Biochemist: The target is an FeS cluster biogenesis domain-containing protein from Bacteroidota.

Its sequence is: MPVTKDTQCPVVITPEALSQIRQIIYQKGIATGTYGLRIGTKGGGCAGASFLLGFDTPKSTDQTYQVEEIPVFIEKKHLMYVLGLELDYQSGEESGFVFQNKG

The starting minibinder is: DPARRYNIDVDFIDANGEVHPWTVMVEQRIGEDVDIDVSVDGEPVTLRARIRREGDRLVVDLEVINRPDVTATGTVRPGPASLLDQ

The two are predicted to dock like this:
């Protein structure tokens, strides 16, 4: 699927998250011609939505976005559930990626 | 008792020993089994996650239920507080 500049990624990715994503791509040697950042959702139990972040190959069901130099894949069926979501990275003793609603 | 948000950092280890890092945010109760579908190198993987406490620490039990050749290991962190948590 071609990436278009008129299609804006529905997930806000903070500078902190982008910096950590770049580090992972570099340190693990992820081939960005083949892999992109997958953001998805799945409901879990009776408690609410689950959100997913990882590196994967594209699927025919994806909408593809470009966030700076990083391709982002989101399956079309997930788009309405991730709209307005923020992906951030927390530093500290329990450092890691976090998903937050913009409110 | 209430469902809360958690972040699970997971490494999937495939049959070749390659590590595929993922982060999953779930909203679930302590002790609840939650099944999460991911895609690892184009192959479907279903991860079962159960969060429990050991003292003051959070621990997660992870099992890949549809791929006996793939294993999962990981840790769990508290997620952001919901608006309902005053």
């Amino acid at each position: 699927m071609p990436v278009t500049k008129d299609t804006q990624c529905p997930v806000v990715i903070t500078p902190e998250a982008l910096s950590q994503i770049r580090q992972i791509i570099y340190q693990k040697g992820i081939a960005t011609g083949t892999y992109g950042l997958r953001i998805g959702t799945k409901g879990g139990g009776c408690a609410g939505a689950s959100f997913l972040l990882g590196f994967d190959t594209p699927k025919s069901t994806d909408q593809t976005y470009q966030v700076e130099e990083i391709p982002v894949f989101i399956e079309k069926k997930h788009l309405m559930y991730v709209l307005g979501l923020e992906l951030d990275y927390q530093s500290g003793e329990e450092s890691g990626f976090v998903f937050q609603n913009k409110g | 008792d209430p469902a809360r948000r958690y972040n699970i950092d997971v490494d999937f280890i495939d049959a070749n020993g390659e590590v595929h890092p993922w982060t999953v945010m779930v909203e679930q109760r302590i002790g609840e089994d939650v099944d999460i579908d991911v895609s690892v190198d184009g192959e479907p993987v279903t991860l079962r996650a159960r969060i429990r406490r050991e003292g003051d620490r959070l621990v997660v039990d992870l099992e890949v239920i549809n791929r006996p050749d793939v294993t999962a290991t990981g840790t769990v962190r508290p997620g952001p507080a919901s608006l309902l948590d005053q």

Structural biologist: Every structure and outcome here is computed rather than measured.

Biochemist: The first candidate is T23L+S39T+R77K. Binder Thr23 pairs backbones with target Leu53, Ser39 hydrogen-bonds to target Asp56, and Arg77 meets target Glu94, Gly96 and Phe97. Do these substitutions undermine the starting design?

Structural biologist: No, the candidate is predicted to keep pace, so the start remains our working design. Leu23 adds contact with target Leu53 and Phe97, Thr39 keeps its bond, and Lys77 switches to target Ser95.

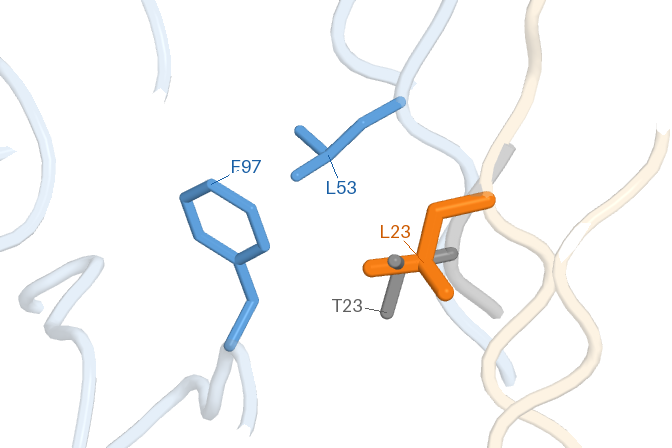
T23L is shown beside target Leu53 and Phe97, with the old side chain gray, the new one orange and target residues blue. Each close-up shows one of several predicted models, with close polar atoms joined by dashes; the text goes by what most predictions agree on, which may be fewer bonds.

Biochemist: Binder Asn7 grazes target Phe97 and Val98. Is N7G bad news for binding?

Structural biologist: It's neutral news in the prediction, and isn't kept. Gly7 has no steady contact, suggesting that the asparagine contributes little in this design.

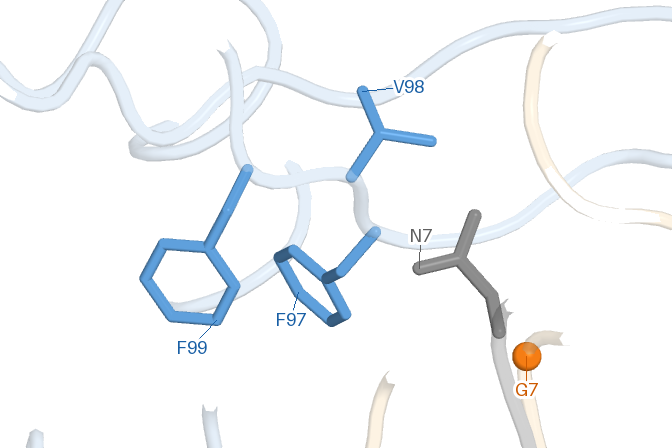
N7G is shown with target Phe97, Val98 and Phe99.

Biochemist: Would S39Y, replacing the serine bonded to target Asp56, loosen the grip?

Structural biologist: No, the modelled grip stays the same, and Ser39 remains. Tyrosine rests against target Asp56 and Lys59, perhaps making up for the lost hydrogen bond.

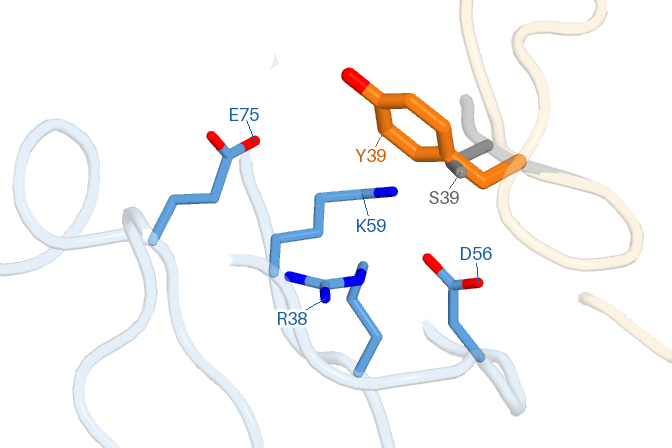
S39Y is shown with target Arg38, Asp56, Lys59 and Glu75.

Biochemist: Binder Asp37 brushes target Lys42 and Leu52. Does D37Q hold on as well?

Structural biologist: Just as well, by prediction, though it isn't adopted. Glutamine brushes the same residues, so the negative charge seems dispensable.

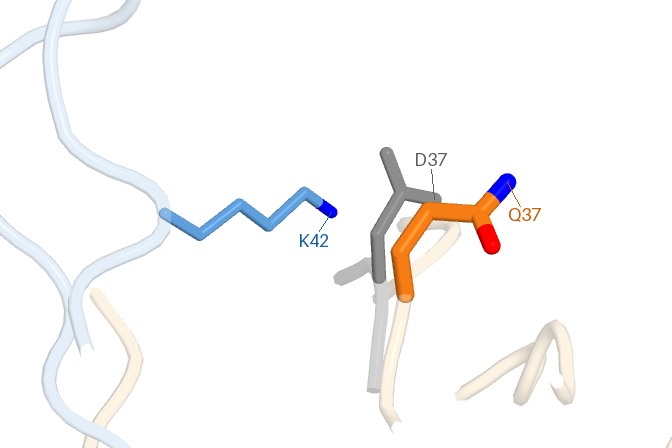
D37Q is shown with target Lys42.

Biochemist: Binder Ile13 has no steady contact, Trp22 lies against target Arg38, Leu52, Leu53 and Gly54, and Thr23 pairs with target Leu53. Does binding survive I13T+W22H+T23L intact?

Structural biologist: No, predicted binding weakens, so the candidate is dropped. The pose shifts, and His22 retains only target Gly54. Thr13 stays out of contact, while Leu23 again reaches target Leu53 and Phe97. Losing tryptophan's broad ring is the likeliest cause, though it isn't isolated.

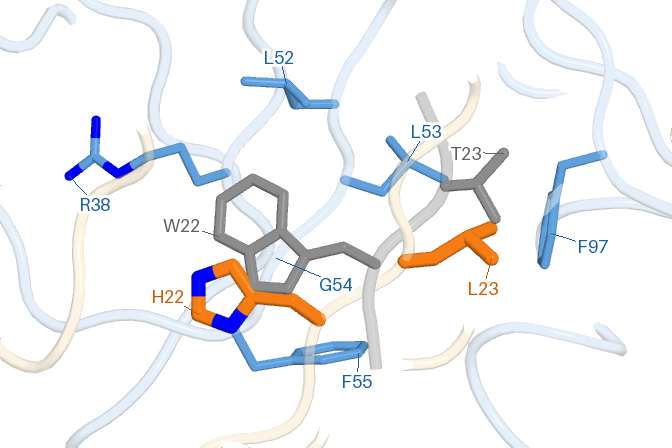
W22H+T23L is shown with target Arg38, Leu52 through Phe55, and Phe97.

Biochemist: Binder Val26 skims target Ser50, while Arg77 meets target Glu94, Gly96 and Phe97. Does V26I+R77I undermine what already works?

Structural biologist: No, it's predicted to build on it, and becomes the working design. The larger Ile26 settles against target Ser50, while Ile77 only grazes target Ser95. Binder Asn7 and Pro21 gain hydrogen bonds to the backbones of target Phe97 and Phe55, respectively. The strands may sit better, but neither substitution can take sole credit.

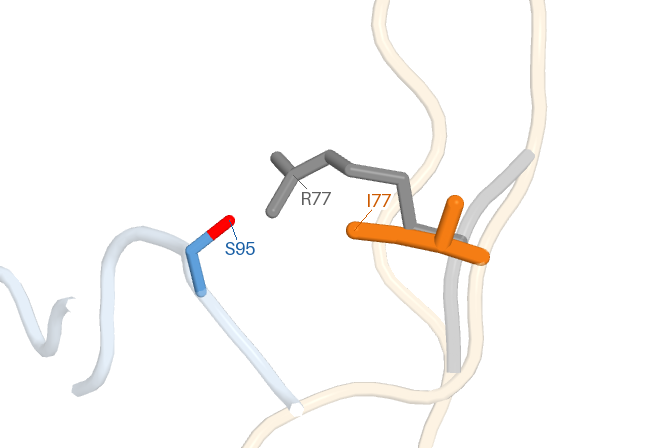
R77I is shown near target Ser95, with the old binder laid onto the new pose.

Biochemist: Binder Thr23 now touches target Phe97 besides pairing with Leu53. Is T23I bad news?

Structural biologist: The computed news is neutral, so it isn't kept here. Isoleucine preserves both contacts and adds nonpolar packing against target Leu53, apparently too little to matter alone.

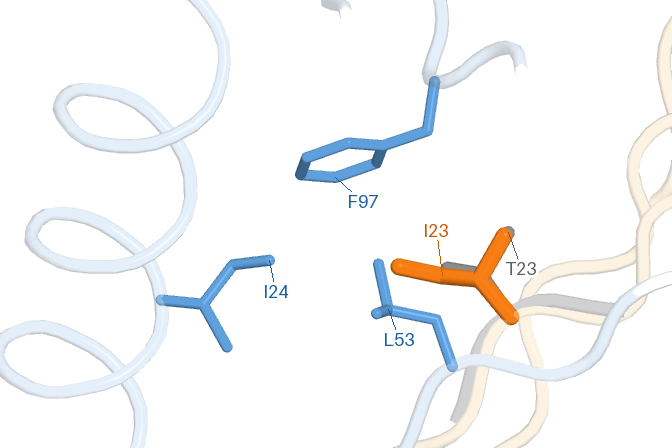
T23I is shown with target Ile24, Leu53 and Phe97.

Biochemist: Binder Asp11 forms a salt bridge with target Lys28, and Asp85 has no steady partner. Would D11A+D85E lose grip?

Structural biologist: Yes, the predicted grip loosens greatly, and both aspartates stay. Ala11 loses contact, Glu85 merely skims target Gln100 and Asn101, and binder Asn7 loses its bond to target Phe97. Removing the charge that pairs with the lysine probably does the damage, although the substitutions come together.

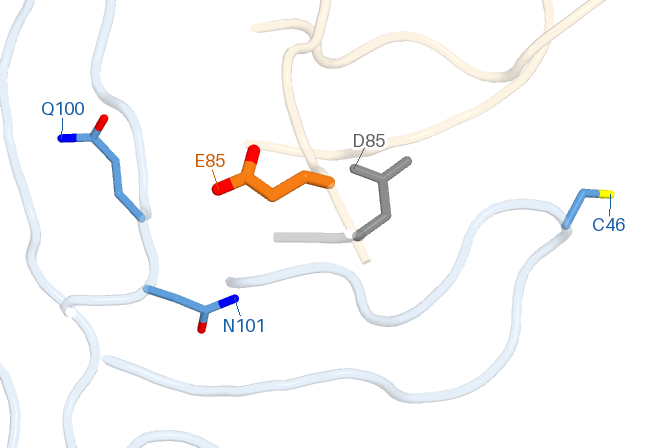
D85E is shown with target Cys46, Gln100 and Asn101.

Biochemist: Binder Glu18 lacks steady contact, Thr23 meets target Leu53 and Phe97, and Ala81 brushes target Gln90, Glu94 and Val98. Does E18R+T23I+A81P hold on as well?

Structural biologist: Even better, the prediction says, and all three enter the working design. Arg18 grazes target Tyr35, Ile23 adds packing against target Leu53, and Pro81's backbone hydrogen-bonds to target Gln90. Proline may stiffen its loop. Since T23I alone is neutral, the gain probably needs at least one of its companions.

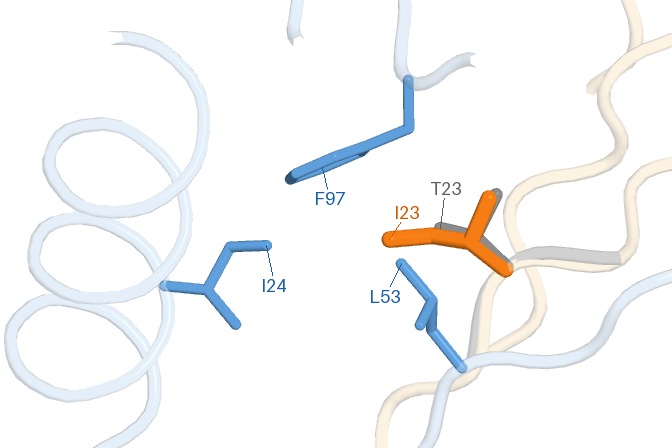
T23I is shown beside target Ile24, Leu53 and Phe97.

Biochemist: Binder Ile77 makes only glancing contact with target Ser95. Does binding survive I77K intact?

Structural biologist: Yes, and predicted binding improves, so Lys77 is carried forward. It hydrogen-bonds to both the backbone and side chain of target Ser95. A flexible amine plausibly suits this polar loop better than isoleucine does, which needn't make those bonds essential.

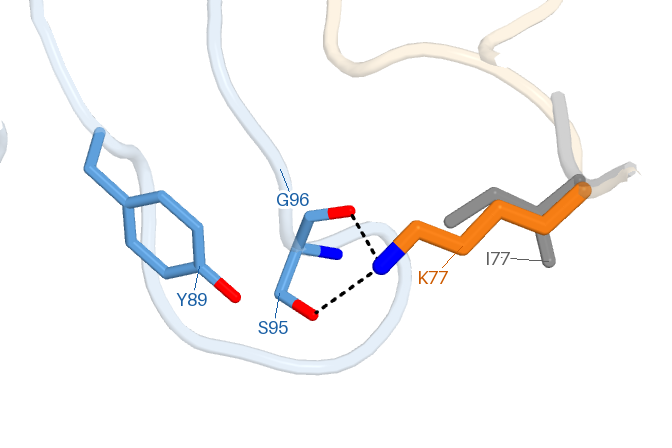
I77K is shown with target Tyr89, Ser95 and Gly96.

Biochemist: Binder Arg18 skims target Tyr35, and Gly42's backbone bonds to target Asp56 and Thr57. Does R18A+G42S undermine the working design?

Structural biologist: No, it keeps pace in the model, and isn't adopted. Ala18 loses contact, while Ser42 keeps the backbone bonds and adds others to target Thr57 and Pro58. Losses elsewhere, including binder Asp41's bond to target Thr57, may cancel the gain.

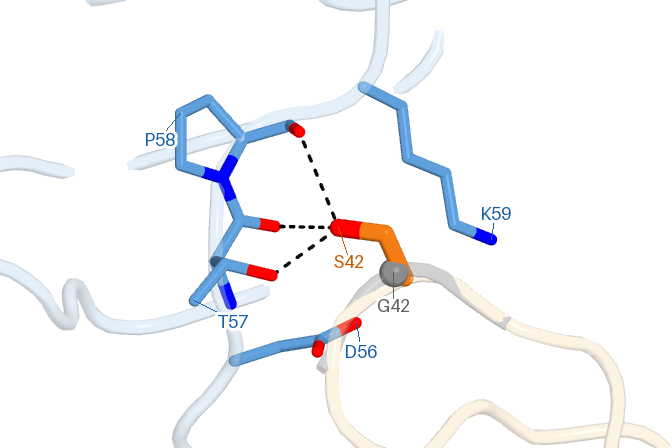
G42S is shown with target Asp56, Thr57, Pro58 and Lys59.

Biochemist: Binder Ile23 rests on target Leu53 and Phe97, and Val24 on target Leu52. Is I23F+V24L bad news?

Structural biologist: It's predicted to be neutral, leaving the working design unchanged. Both positions keep their partners, and Phe23 also reaches target Ile24. However, binder Pro21 loses that same residue and Ile26 loses target Ser50, so the extra bulk seems just to redistribute contact.

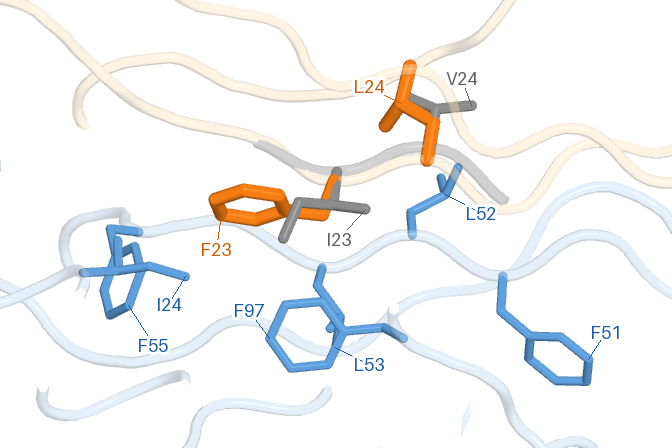
I23F+V24L is shown with target Ile24, Phe51, Leu52, Leu53, Phe55 and Phe97.

Biochemist: Binder Trp22 spans target Arg38 and Leu52 through Gly54, while Ile23 covers target Leu53 and Phe97. Would W22F+I23V lose grip?

Structural biologist: Yes, its grip is expected to loosen, so it's set aside. Phe22 loses target Arg38 and Leu52. Val23 still pairs backbones with target Leu53 but no longer nestles against it. Both side chains shrink, and either could leave the surface less well covered.

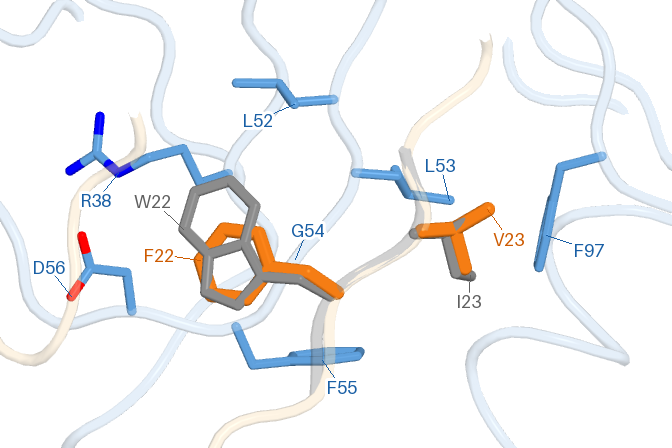
W22F+I23V is shown with target Arg38, Leu52 through Asp56, and Phe97.

Biochemist: Binder Lys77 bonds to target Ser95, and Leu83 brushes target Gln100. Does K77E+L83A hold on as well?

Structural biologist: Yes, just as well in the prediction, but it isn't kept. Neither new residue has a steady partner. Given lysine's earlier benefit, the contacts don't explain this tolerance.

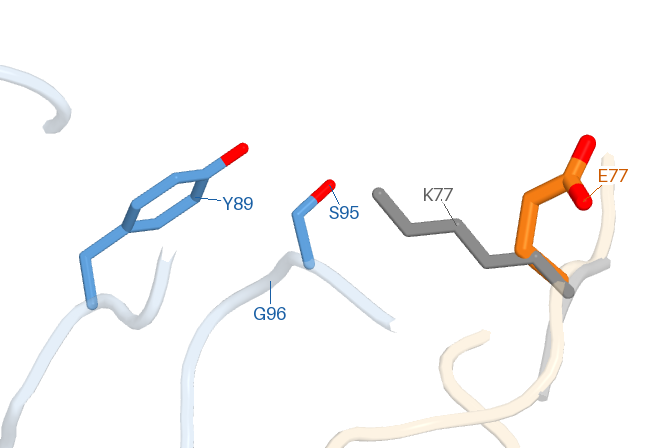
K77E is shown with target Tyr89, Ser95 and Gly96.

Biochemist: Binder Trp22 covers its patch around target Leu52. Met25 pairs backbones with target Phe51 and lies among Phe51, Leu53, Phe97 and Phe99. Does binding survive W22F+M25F intact?

Structural biologist: No, computed binding weakens sharply, and the candidate is dropped. Phe22 retains only target Gly54. Phe25 keeps methionine's partners and adds target Leu52, but binder Pro21 and Ile26 lose packing. A rigid ring may fit this cluster less well than flexible methionine, compounding the loss of tryptophan.

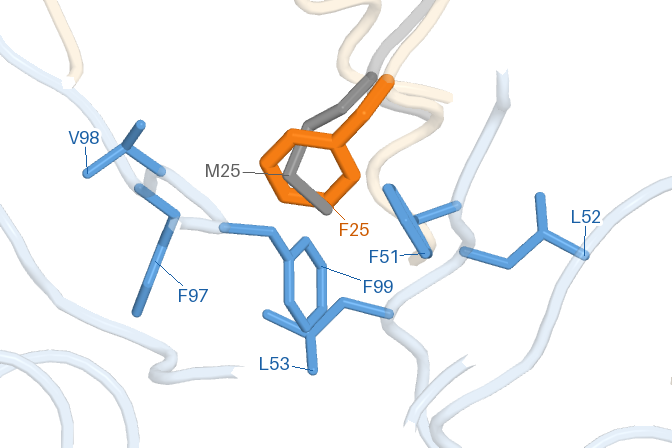
M25F is shown with target Phe51 through Leu53 and Phe97 through Phe99.

Biochemist: Binder Arg5 bonds to target Ala49's backbone, Lys77 bonds to target Ser95, and Leu83 grazes target Gln100. Does R5H+K77G+L83A undermine the working design?

Structural biologist: No, it's predicted to keep pace, without replacing it. His5 and Gly77 make no steady contact. Ala83 pairs backbones with target Phe99 and binder Ser82 meets target Phe51, which may compensate.

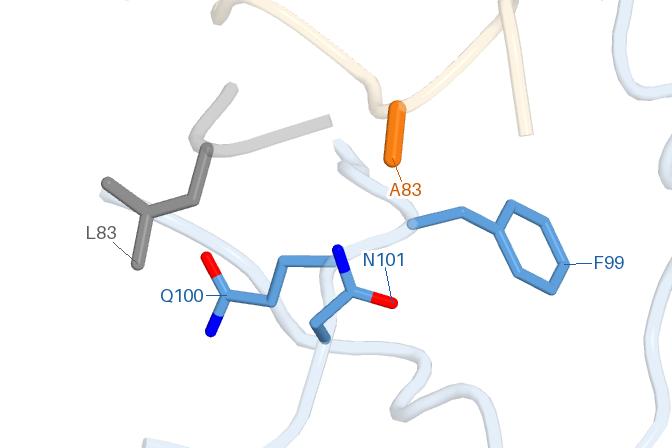
L83A is shown with target Phe99, Gln100 and Asn101, with the old binder laid onto the new pose.

Biochemist: Is L83G, removing the leucine that skims target Gln100, bad news?

Structural biologist: It's neutral news in the model, and Leu83 stays. Gly83 brushes target Gln100 and Asn101, while binder Ser82 loses its bond to target Phe99. This loop appears forgiving.

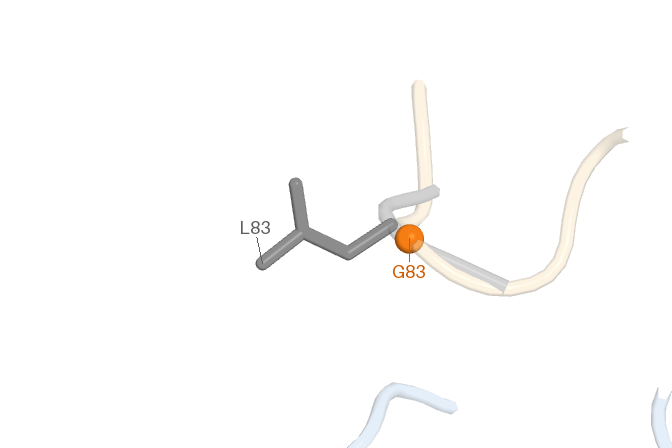
L83G is shown with no target residue close enough to draw.

Biochemist: Binder Asn7 bonds to target Phe97's backbone, and Met25 sits among target Phe51, Leu53, Phe97 and Phe99. Would N7L+M25Y lose grip?

Structural biologist: Yes, the predicted grip loosens greatly, so neither is kept. Leu7 touches target Gly96, but its side chain cannot hydrogen-bond. Tyr25 makes backbone bonds to target Ser50 and Phe51 but loses methionine's packing, perhaps being too bulky and polar for the cluster. Either substitution could contribute.

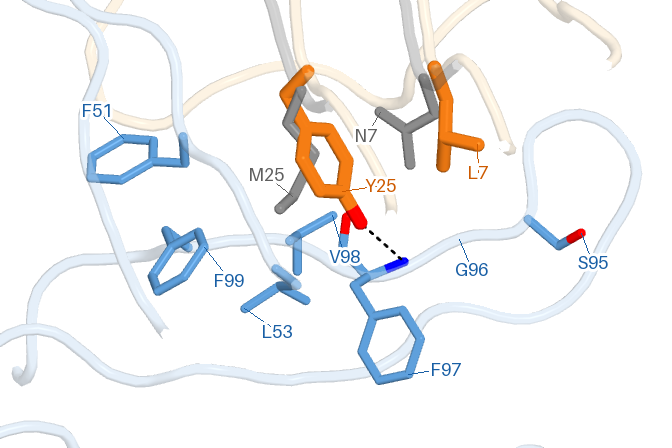
N7L+M25Y is shown with target Phe51, Leu53 and Ser95 through Phe99.

Biochemist: Which design comes out best overall?

Structural biologist: The one carrying E18R+T23I+V26I+R77K+A81P relative to the start. It's predicted to bind far better than the starting design, with a confidently modelled interface.

Its sequence is: DPARRYNIDVDFIDANGRVHPWIVMIEQRIGEDVDIDVSVDGEPVTLRARIRREGDRLVVDLEVINRPDVTATGTVKPGPPSLLDQ

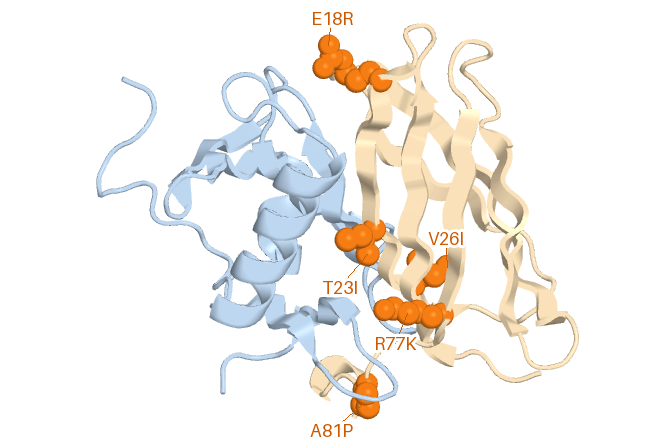
The whole final complex is shown with the target pale blue, the binder pale orange and side chains that differ from the start as orange spheres.

Biochemist: What does this target want from a binder?

Structural biologist: The predictions favor a strand whose positions 21, 23 and 25 pair backbones with target Phe55, Leu53 and Phe51. Along it, they favor broad Trp22 against target Arg38 and Leu52, and flexible, nonpolar Met25 among the target's phenylalanines. Position 23 accepts several side chains, with isoleucine covering target Leu53 and Phe97, and the best design sets Ile26 against target Ser50.

Around that strand, they favor acidic Asp11 opposite target Lys28, and possibly Asn7 for bonding to target Phe97's backbone. Lysine does better than isoleucine at binder position 77, though it's replaceable in combinations. Binder positions 37, 39, 42 and 83 tolerate the changes tried, and extra contacts alone don't guarantee a gain.

The predictions disfavor candidates that shrink Trp22, put an aromatic ring at position 25 or remove Asp11's charge, though each of those warnings comes from substitutions made together with others.